# Fitting a minibinder to the ATP synthase epsilon chain

The binder covers a patch of strands, loops and helix where hydrophobic and charged side chains lie together. This surface belongs to the ATP synthase epsilon chain of Orientia. All structures and changes in binding here come from computation, not experiment.

Target: MKPINSTTLIVKILALEKIIYNNNTVDMLVLPGLEGVLAVLPQHLPMLVVLKFGIVEVHYNDRNIDRFTISGGIVKVDSQVVDIISMFAMNCTHIDGLKIKAKIEEINAVTSSKQSTLLQEEHKFLIANLELLS

Starting binder, 91 residues: GITLEDLFDVRAIREDDEDDEEIDFEEAEELAEEDDVDYKVILEPKEPKGFDAVFAFQYLKENFPNYFVLVSGAKIKDGKLIIIFLLVKKR

Here is the predicted structure of the unmutated complex.
Amino acid sequence: MKPINSTTLIVKILALEKIIYNNNTVDMLVLPGLEGVLAVLPQHLPMLVVLKFGIVEVHYNDRNIDRFTISGGIVKVDSQVVDIISMFAMNCTHIDGLKIKAKIEEINAVTSSKQSTLLQEEHKFLIANLELLS
Amino acid sequence: GITLEDLFDVRAIREDDEDDEEIDFEEAEELAEEDDVDYKVILEPKEPKGFDAVFAFQYLKENFPNYFVLVSGAKIKDGKLIIIFLLVKKR
């Protein structure tokens, strides 16, 4: 059995600077990079990656996978530590199509000229998640 | 030192309640300390193969400390990575 510190990644997902996921037993991270899907393994060289909207897969404890949709963002890889910084993120196992539709309708009720920039970005993210569920 | 405009053609959009206004990035930097509106910053690298997204992110965080610096979008056009940052005022 390999030591966790030498064979795993420490992965955090931050949405608007709030930590929404923290896992220190990660074997492999799959990211929706702007130039294509990429995998990050332990002991990866330091890098910073630009992400597009897509699915982050967190492979941990050999056979477990947690999946998140993210609105895009930046990933900072430094040794075993990976920070995924995004505007919006949603755990795929907790996506509820009815709640997403309800939230979209709430945003649509706000006149487009009065929607904050952040609200407009949330609208785009929710629509994209709904389309993935279809 | 090296500025964002040394590496990128920079467009800054001040997102006012009534109207969005395109302003010079240097003006945006000066206004942002006391401003209470969001900004959109669109970066087109001056060289075709820019890996300067790291620099841009750090530069914006350092120069807009009262804002969340968020990637709103990105695309590749003519071999250039065009990045759109959204600067959202912290409340």

Each trial makes replacements in the working design, the best binder so far. Target residues are always labelled as such.

## Trial 1: F57I + A74F + L86Q

Problem: F57 touches target I74, A74 meets target L34, and L86 lies against target M87, T117 and E121. What does F57I + A74F + L86Q do to predicted affinity?

Solution: It lowers it, and the starting design stays. No reliable pose emerges, so contacts cannot explain why.

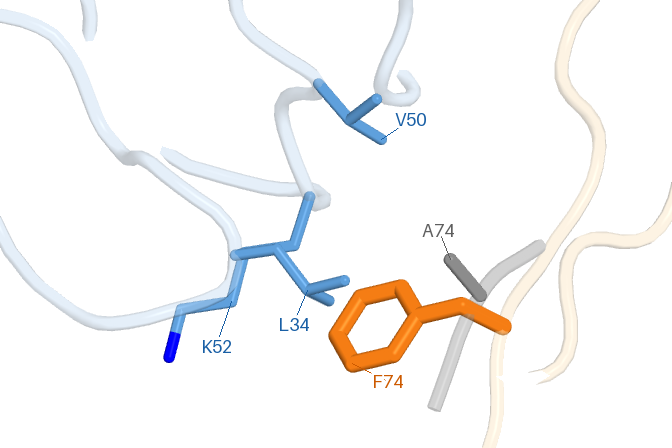
A74F overlaid on the earlier pose, with the old side chain gray, the new orange, and target L34, V50 and K52 blue. Throughout, dashed lines are the polar contacts of just the one model drawn; the text goes by what most predictions agree on, which may be fewer bonds.

## Trial 2: E15D + E26D + L86K

Problem: E15 hydrogen-bonds to target T117, helical E26 has no steady partner, and L86 touches target M87, T117 and E121. Does E15D + E26D + L86K hurt or help predicted binding?

Solution: It hurts and is dropped. The pose is again uncertain. Both trials make position 86 polar, hinting that its hydrophobic packing matters.

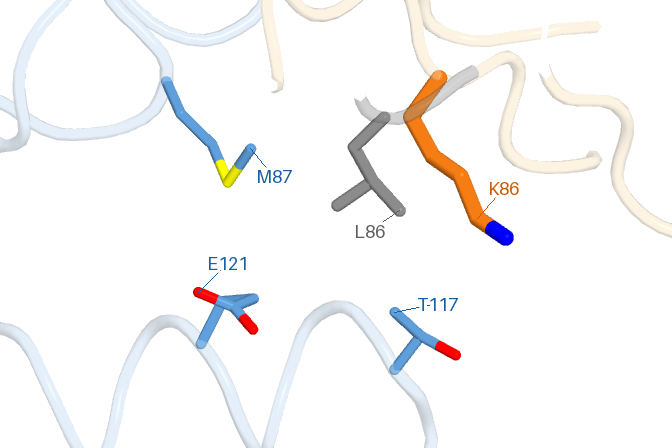
L86K beside target M87, T117 and E121.

## Trial 3: I76L + L81P

Problem: From the binder's strands, I76 and L81 touch target loop residues E35 and L34, respectively. Does I76L + L81P tighten or loosen the modelled complex?

Solution: Neither appreciably, so the working design stands. L76 has no steady contact and P81 only grazes target L34, suggesting that the old contacts contribute little.

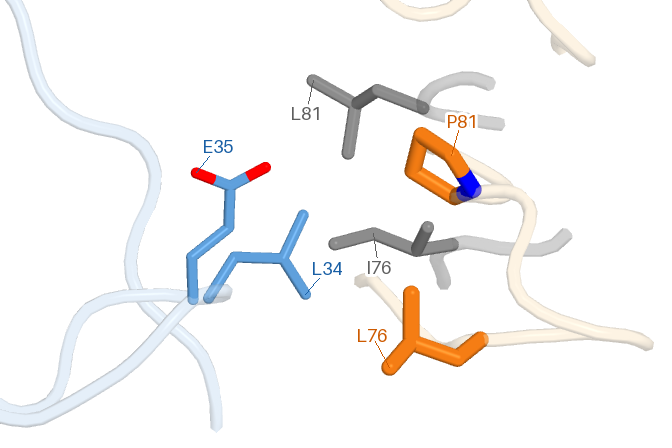
I76L + L81P with target L34 and E35.

## Trial 4: V54F + V69A

Problem: V54, in the second helix, rests on target L48; V69, in the fourth strand, lacks a steady partner. What does V54F + V69A do to predicted affinity?

Solution: It raises it, and both are kept. F54 reaches target K76, D83 and I85, A69 forms a backbone hydrogen bond with target E17, and A53 takes over from F57 against target I74. The ring's broader coverage, the new bond or both may be responsible.

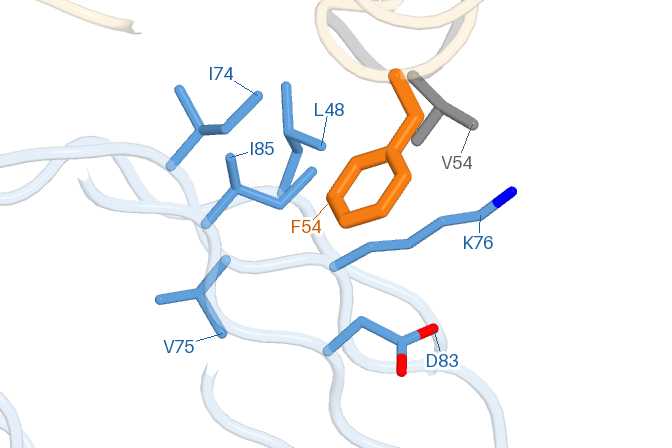
V54F, with the old binder overlaid on the new pose, near target L48, I74, K76, D83 and I85.

## Trial 5: A12V + F68L

Problem: A12, in the first strand, makes no lasting contact; F68 leans on target E17. Does A12V + F68L hurt or help predicted binding?

Solution: It helps, and both carry forward. L68 still touches target E17, and V12 finds no partner. F57 regains target I74, while D38 loses a hydrogen bond to target T117 and K90 its salt bridge to target E17. These shifts leave the gain unexplained.

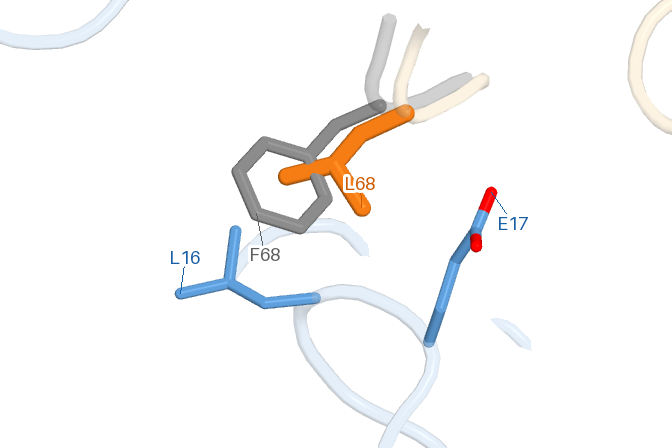
F68L beside target L16 and E17.

## Trial 6: G50P + K75A

Problem: Loop residue G50 has no steady contact, and strand residue K75 brushes target L34. Does G50P + K75A tighten or loosen the modelled complex?

Solution: It loosens it and is discarded. Neither new residue holds the target. K61 gains target E17, but F57 loses target I74 and L86 loses target M87. Proline's rigidity may shift the neighbouring helix.

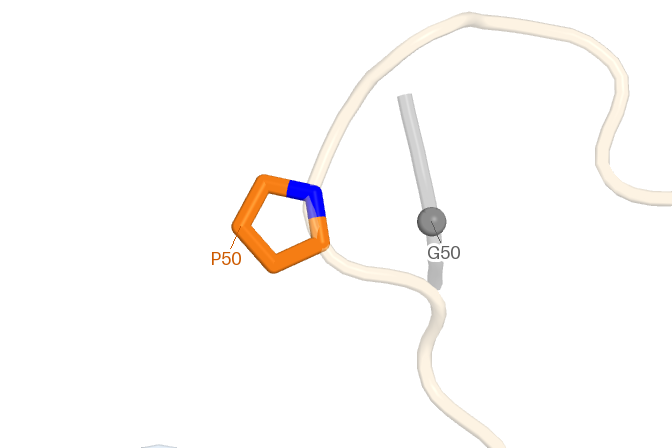
G50P, with the old binder overlaid on the new pose and no target residue close enough to draw.

## Trial 7: L68F + A69V

Problem: L68 touches target E17, with which A69 makes a backbone hydrogen bond. What does L68F + A69V do to predicted affinity?

Solution: It lowers it, so L68 and A69 stay. F68 still touches target E17 and K90 regains its salt bridge there, but V69 loses the hydrogen bond. Smaller side chains may let this strand settle against the target loop.

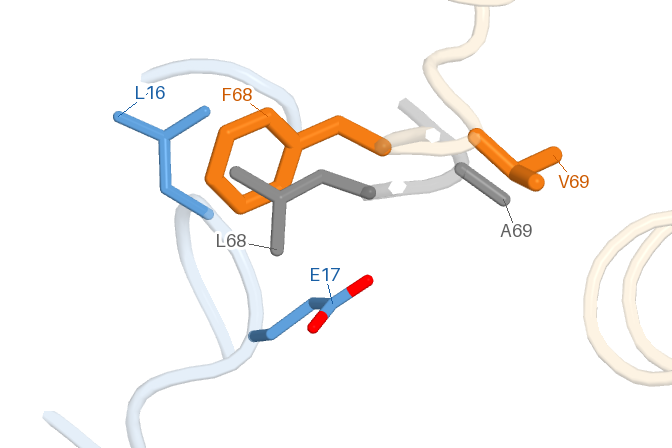
L68F + A69V beside target L16 and E17.

## Trial 8: F54W + L81K + K90R

Problem: F54 now touches target K76 and I85, L81 meets target V50, and loop residue K90 grazes target E17. Does F54W + L81K + K90R hurt or help predicted binding?

Solution: It helps greatly, becoming the working design. W54 spans target L48, I74, K76 and I85, while K81 and R90 form salt bridges with target E35 and E17, respectively. D38 regains target T117, though A69 loses its hydrogen bond and L86 loses target M87. A broad ring on largely hydrophobic strands and positive charges beside acidic loops could each contribute.

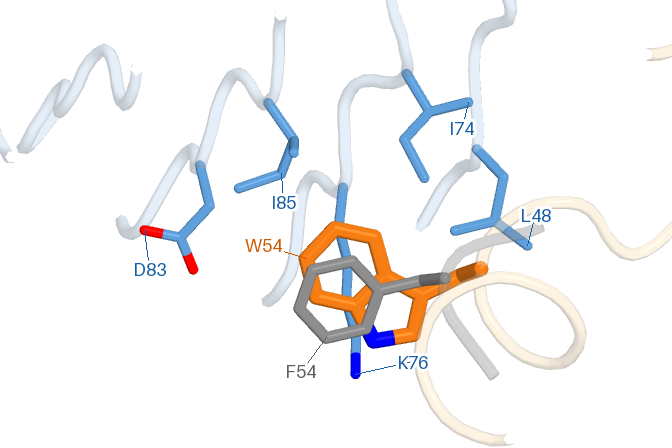
F54W against target L48, I74, K76, D83 and I85.

## Trial 9: W54F + R90K

Problem: W54 covers target L48, I74, K76 and I85; R90 pairs with target E17. Does W54F + R90K tighten or loosen the modelled complex?

Solution: It loosens it and is set aside. F54 misses target I74, K90 only skims target E17, and D38 loses its hydrogen bond. Since K81 remains, W54, R90 or both appear to add something of their own.

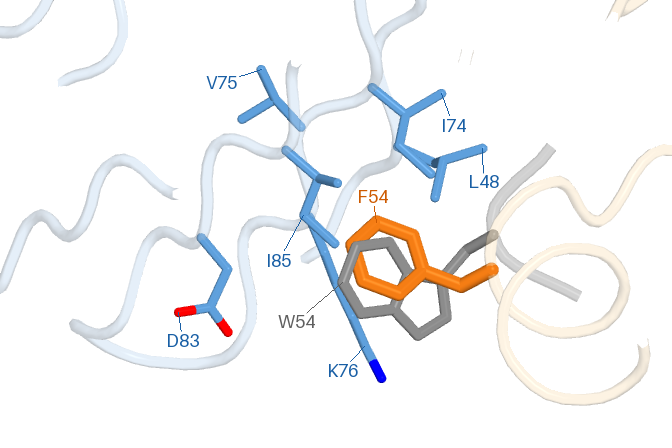
W54F near target L48, I74, K76 and I85.

## Trial 10: W54E + I76E

Problem: W54 lies across the target's strands, and I76 touches target L34 and E35. What does W54E + I76E do to predicted affinity?

Solution: It lowers it sharply, and neither is kept. E54 retains only target L48, and E76 has no steady contact. Lost hydrophobic coverage probably costs, perhaps alongside repulsion from target D83 and E35.

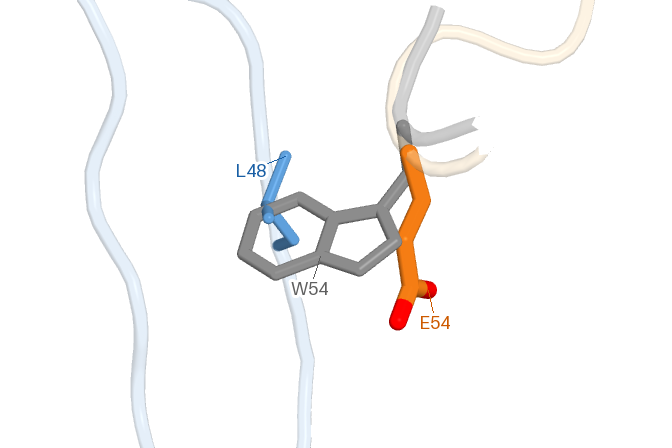
W54E near target L48, with the old binder overlaid on the new pose.

## Trial 11: D38Q + A74L

Problem: Loop residue D38 hydrogen-bonds to target T117; A74 rests on target L34. Does D38Q + A74L hurt or help predicted binding?

Solution: It hurts badly and is dropped. Without a dependable pose, crowding by leucine and loss of the hydrogen bond remain guesses.

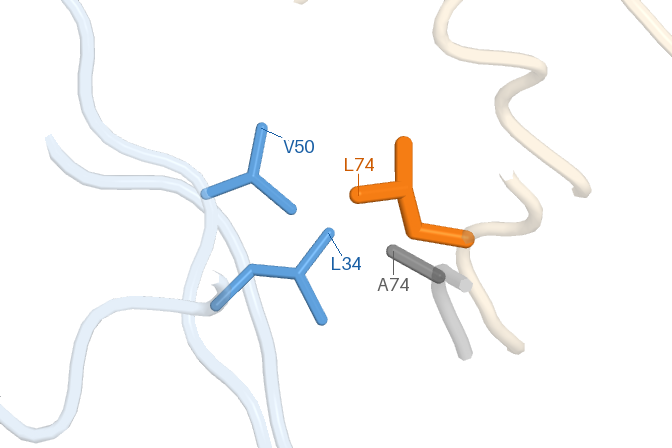
A74L beside target L34 and V50.

## Trial 12: D52A + R90K

Problem: Loop residue D52 brushes target L48, and R90 pairs with target E17. Does D52A + R90K tighten or loosen the modelled complex?

Solution: It loosens it, so the working design stands. A52 has no steady partner, and K90 loses the salt bridge. Arginine's longer reach and forked tip may suit target E17 better, although D52A could also matter.

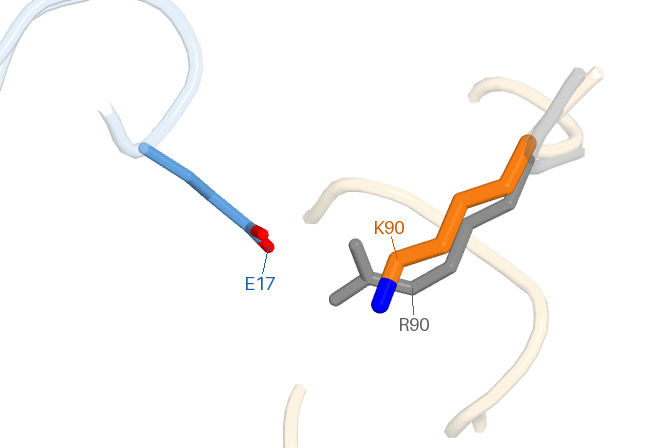
R90K beside target E17.

## Trial 13: E15H + A74V

Problem: E15 now only grazes target T117, while A74 touches target L34. What does E15H + A74V do to predicted affinity?

Solution: It lowers it, and neither is kept. H15 remains marginal, while V74 touches target L34 and V50. That added contact may reflect crowding by branched valine.

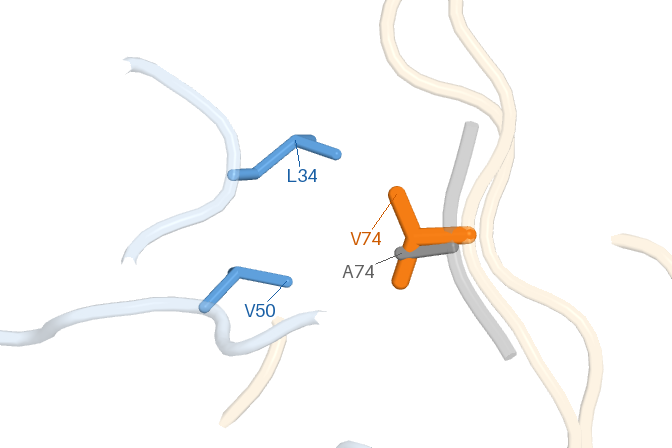
A74V beside target L34 and V50.

## Trial 14: L68Q + K81R

Problem: L68 touches target E17; K81 both lies against and salt-bridges target E35. Does L68Q + K81R hurt or help predicted binding?

Solution: It hurts and is discarded. Q68 still meets target E17, and R81 keeps the bridge but loses the packing. That loss, or glutamine's polarity, may be the cause.

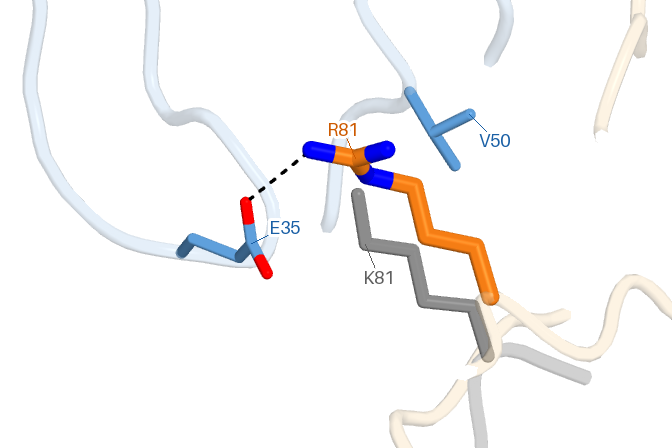
K81R near target E35 and V50.

## Trial 15: W54L + L68Y + A74M

Problem: W54 spans the target's strands, L68 meets target E17, and A74 touches target L34. Does W54L + L68Y + A74M tighten or loosen the modelled complex?

Solution: It loosens it greatly and is dropped. Y68 adds target L16, but L54 holds only target L48. M74 keeps target L34 while I76 loses it. Reduced coverage at 54 and extra bulk at 74 are plausible causes.

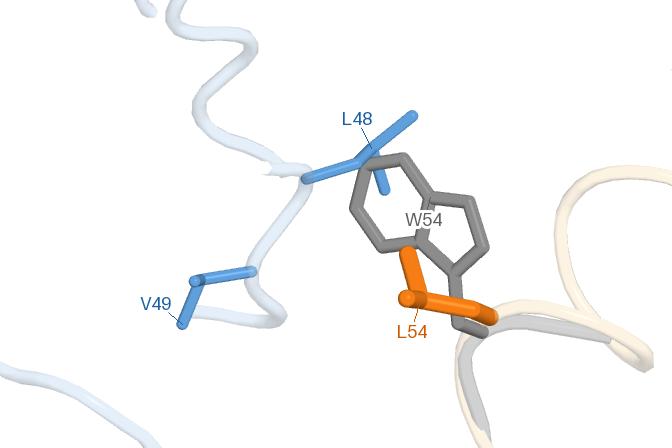
W54L near target L48 and V49, with the old binder overlaid on the new pose.

## Trial 16: W54E + R90K

Problem: W54 covers target L48, I74, K76 and I85; R90 bridges to target E17. What does W54E + R90K do to predicted affinity?

Solution: It lowers it steeply, and neither is kept. E54 touches only target L48, K90 loses target E17, and D38 leaves target T117. New packing elsewhere, including S72 on target M87, apparently cannot compensate.

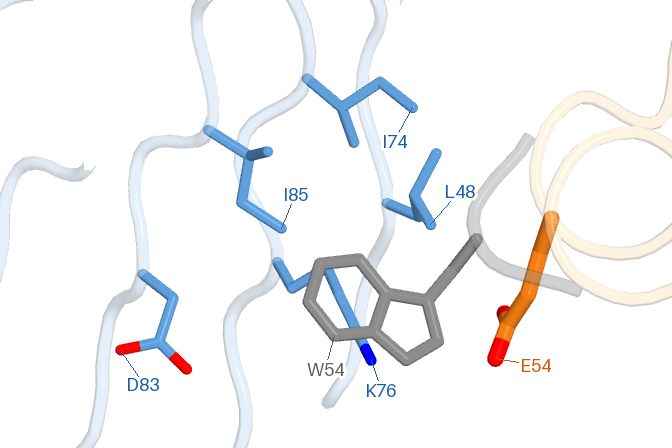
W54E with target L48, I74, K76, D83 and I85.

## What this target wants

The best design comes from trial 8 and carries A12V + V54W + F68L + V69A + L81K + K90R. Its predicted binding is far better than the starting binder's.

Final sequence: GITLEDLFDVRVIREDDEDDEEIDFEEAEELAEEDDVDYKVILEPKEPKGFDAWFAFQYLKENFPNYLALVSGAKIKDGKKIIIFLLVKRR

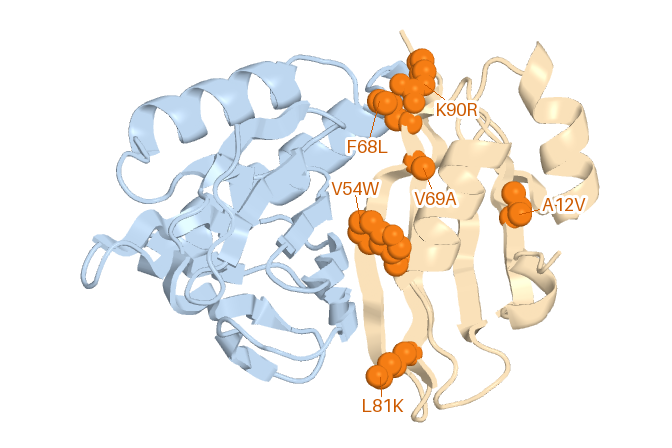
The final complex, with the target pale blue, the binder pale orange and changed side chains as orange spheres.

The predictions favor a large aromatic at binder position 54, preferably tryptophan, over target L48, I74, K76 and I85. They also favor positive charges facing the acidic loops: K81 at target E35 and R90 at target E17. Hydrophobic F57, L70, V71 and L86 supply further packing, and D38 hydrogen-bonds to target T117. Along the fourth strand, designs with leucine at 68 and alanine at 69 and 74 fare best.

The predictions discourage smaller or acidic residues at 54, added bulk at 74, polar residues at 86 and lysine at 90. Because every trial combines replacements, each single-position preference remains an inference.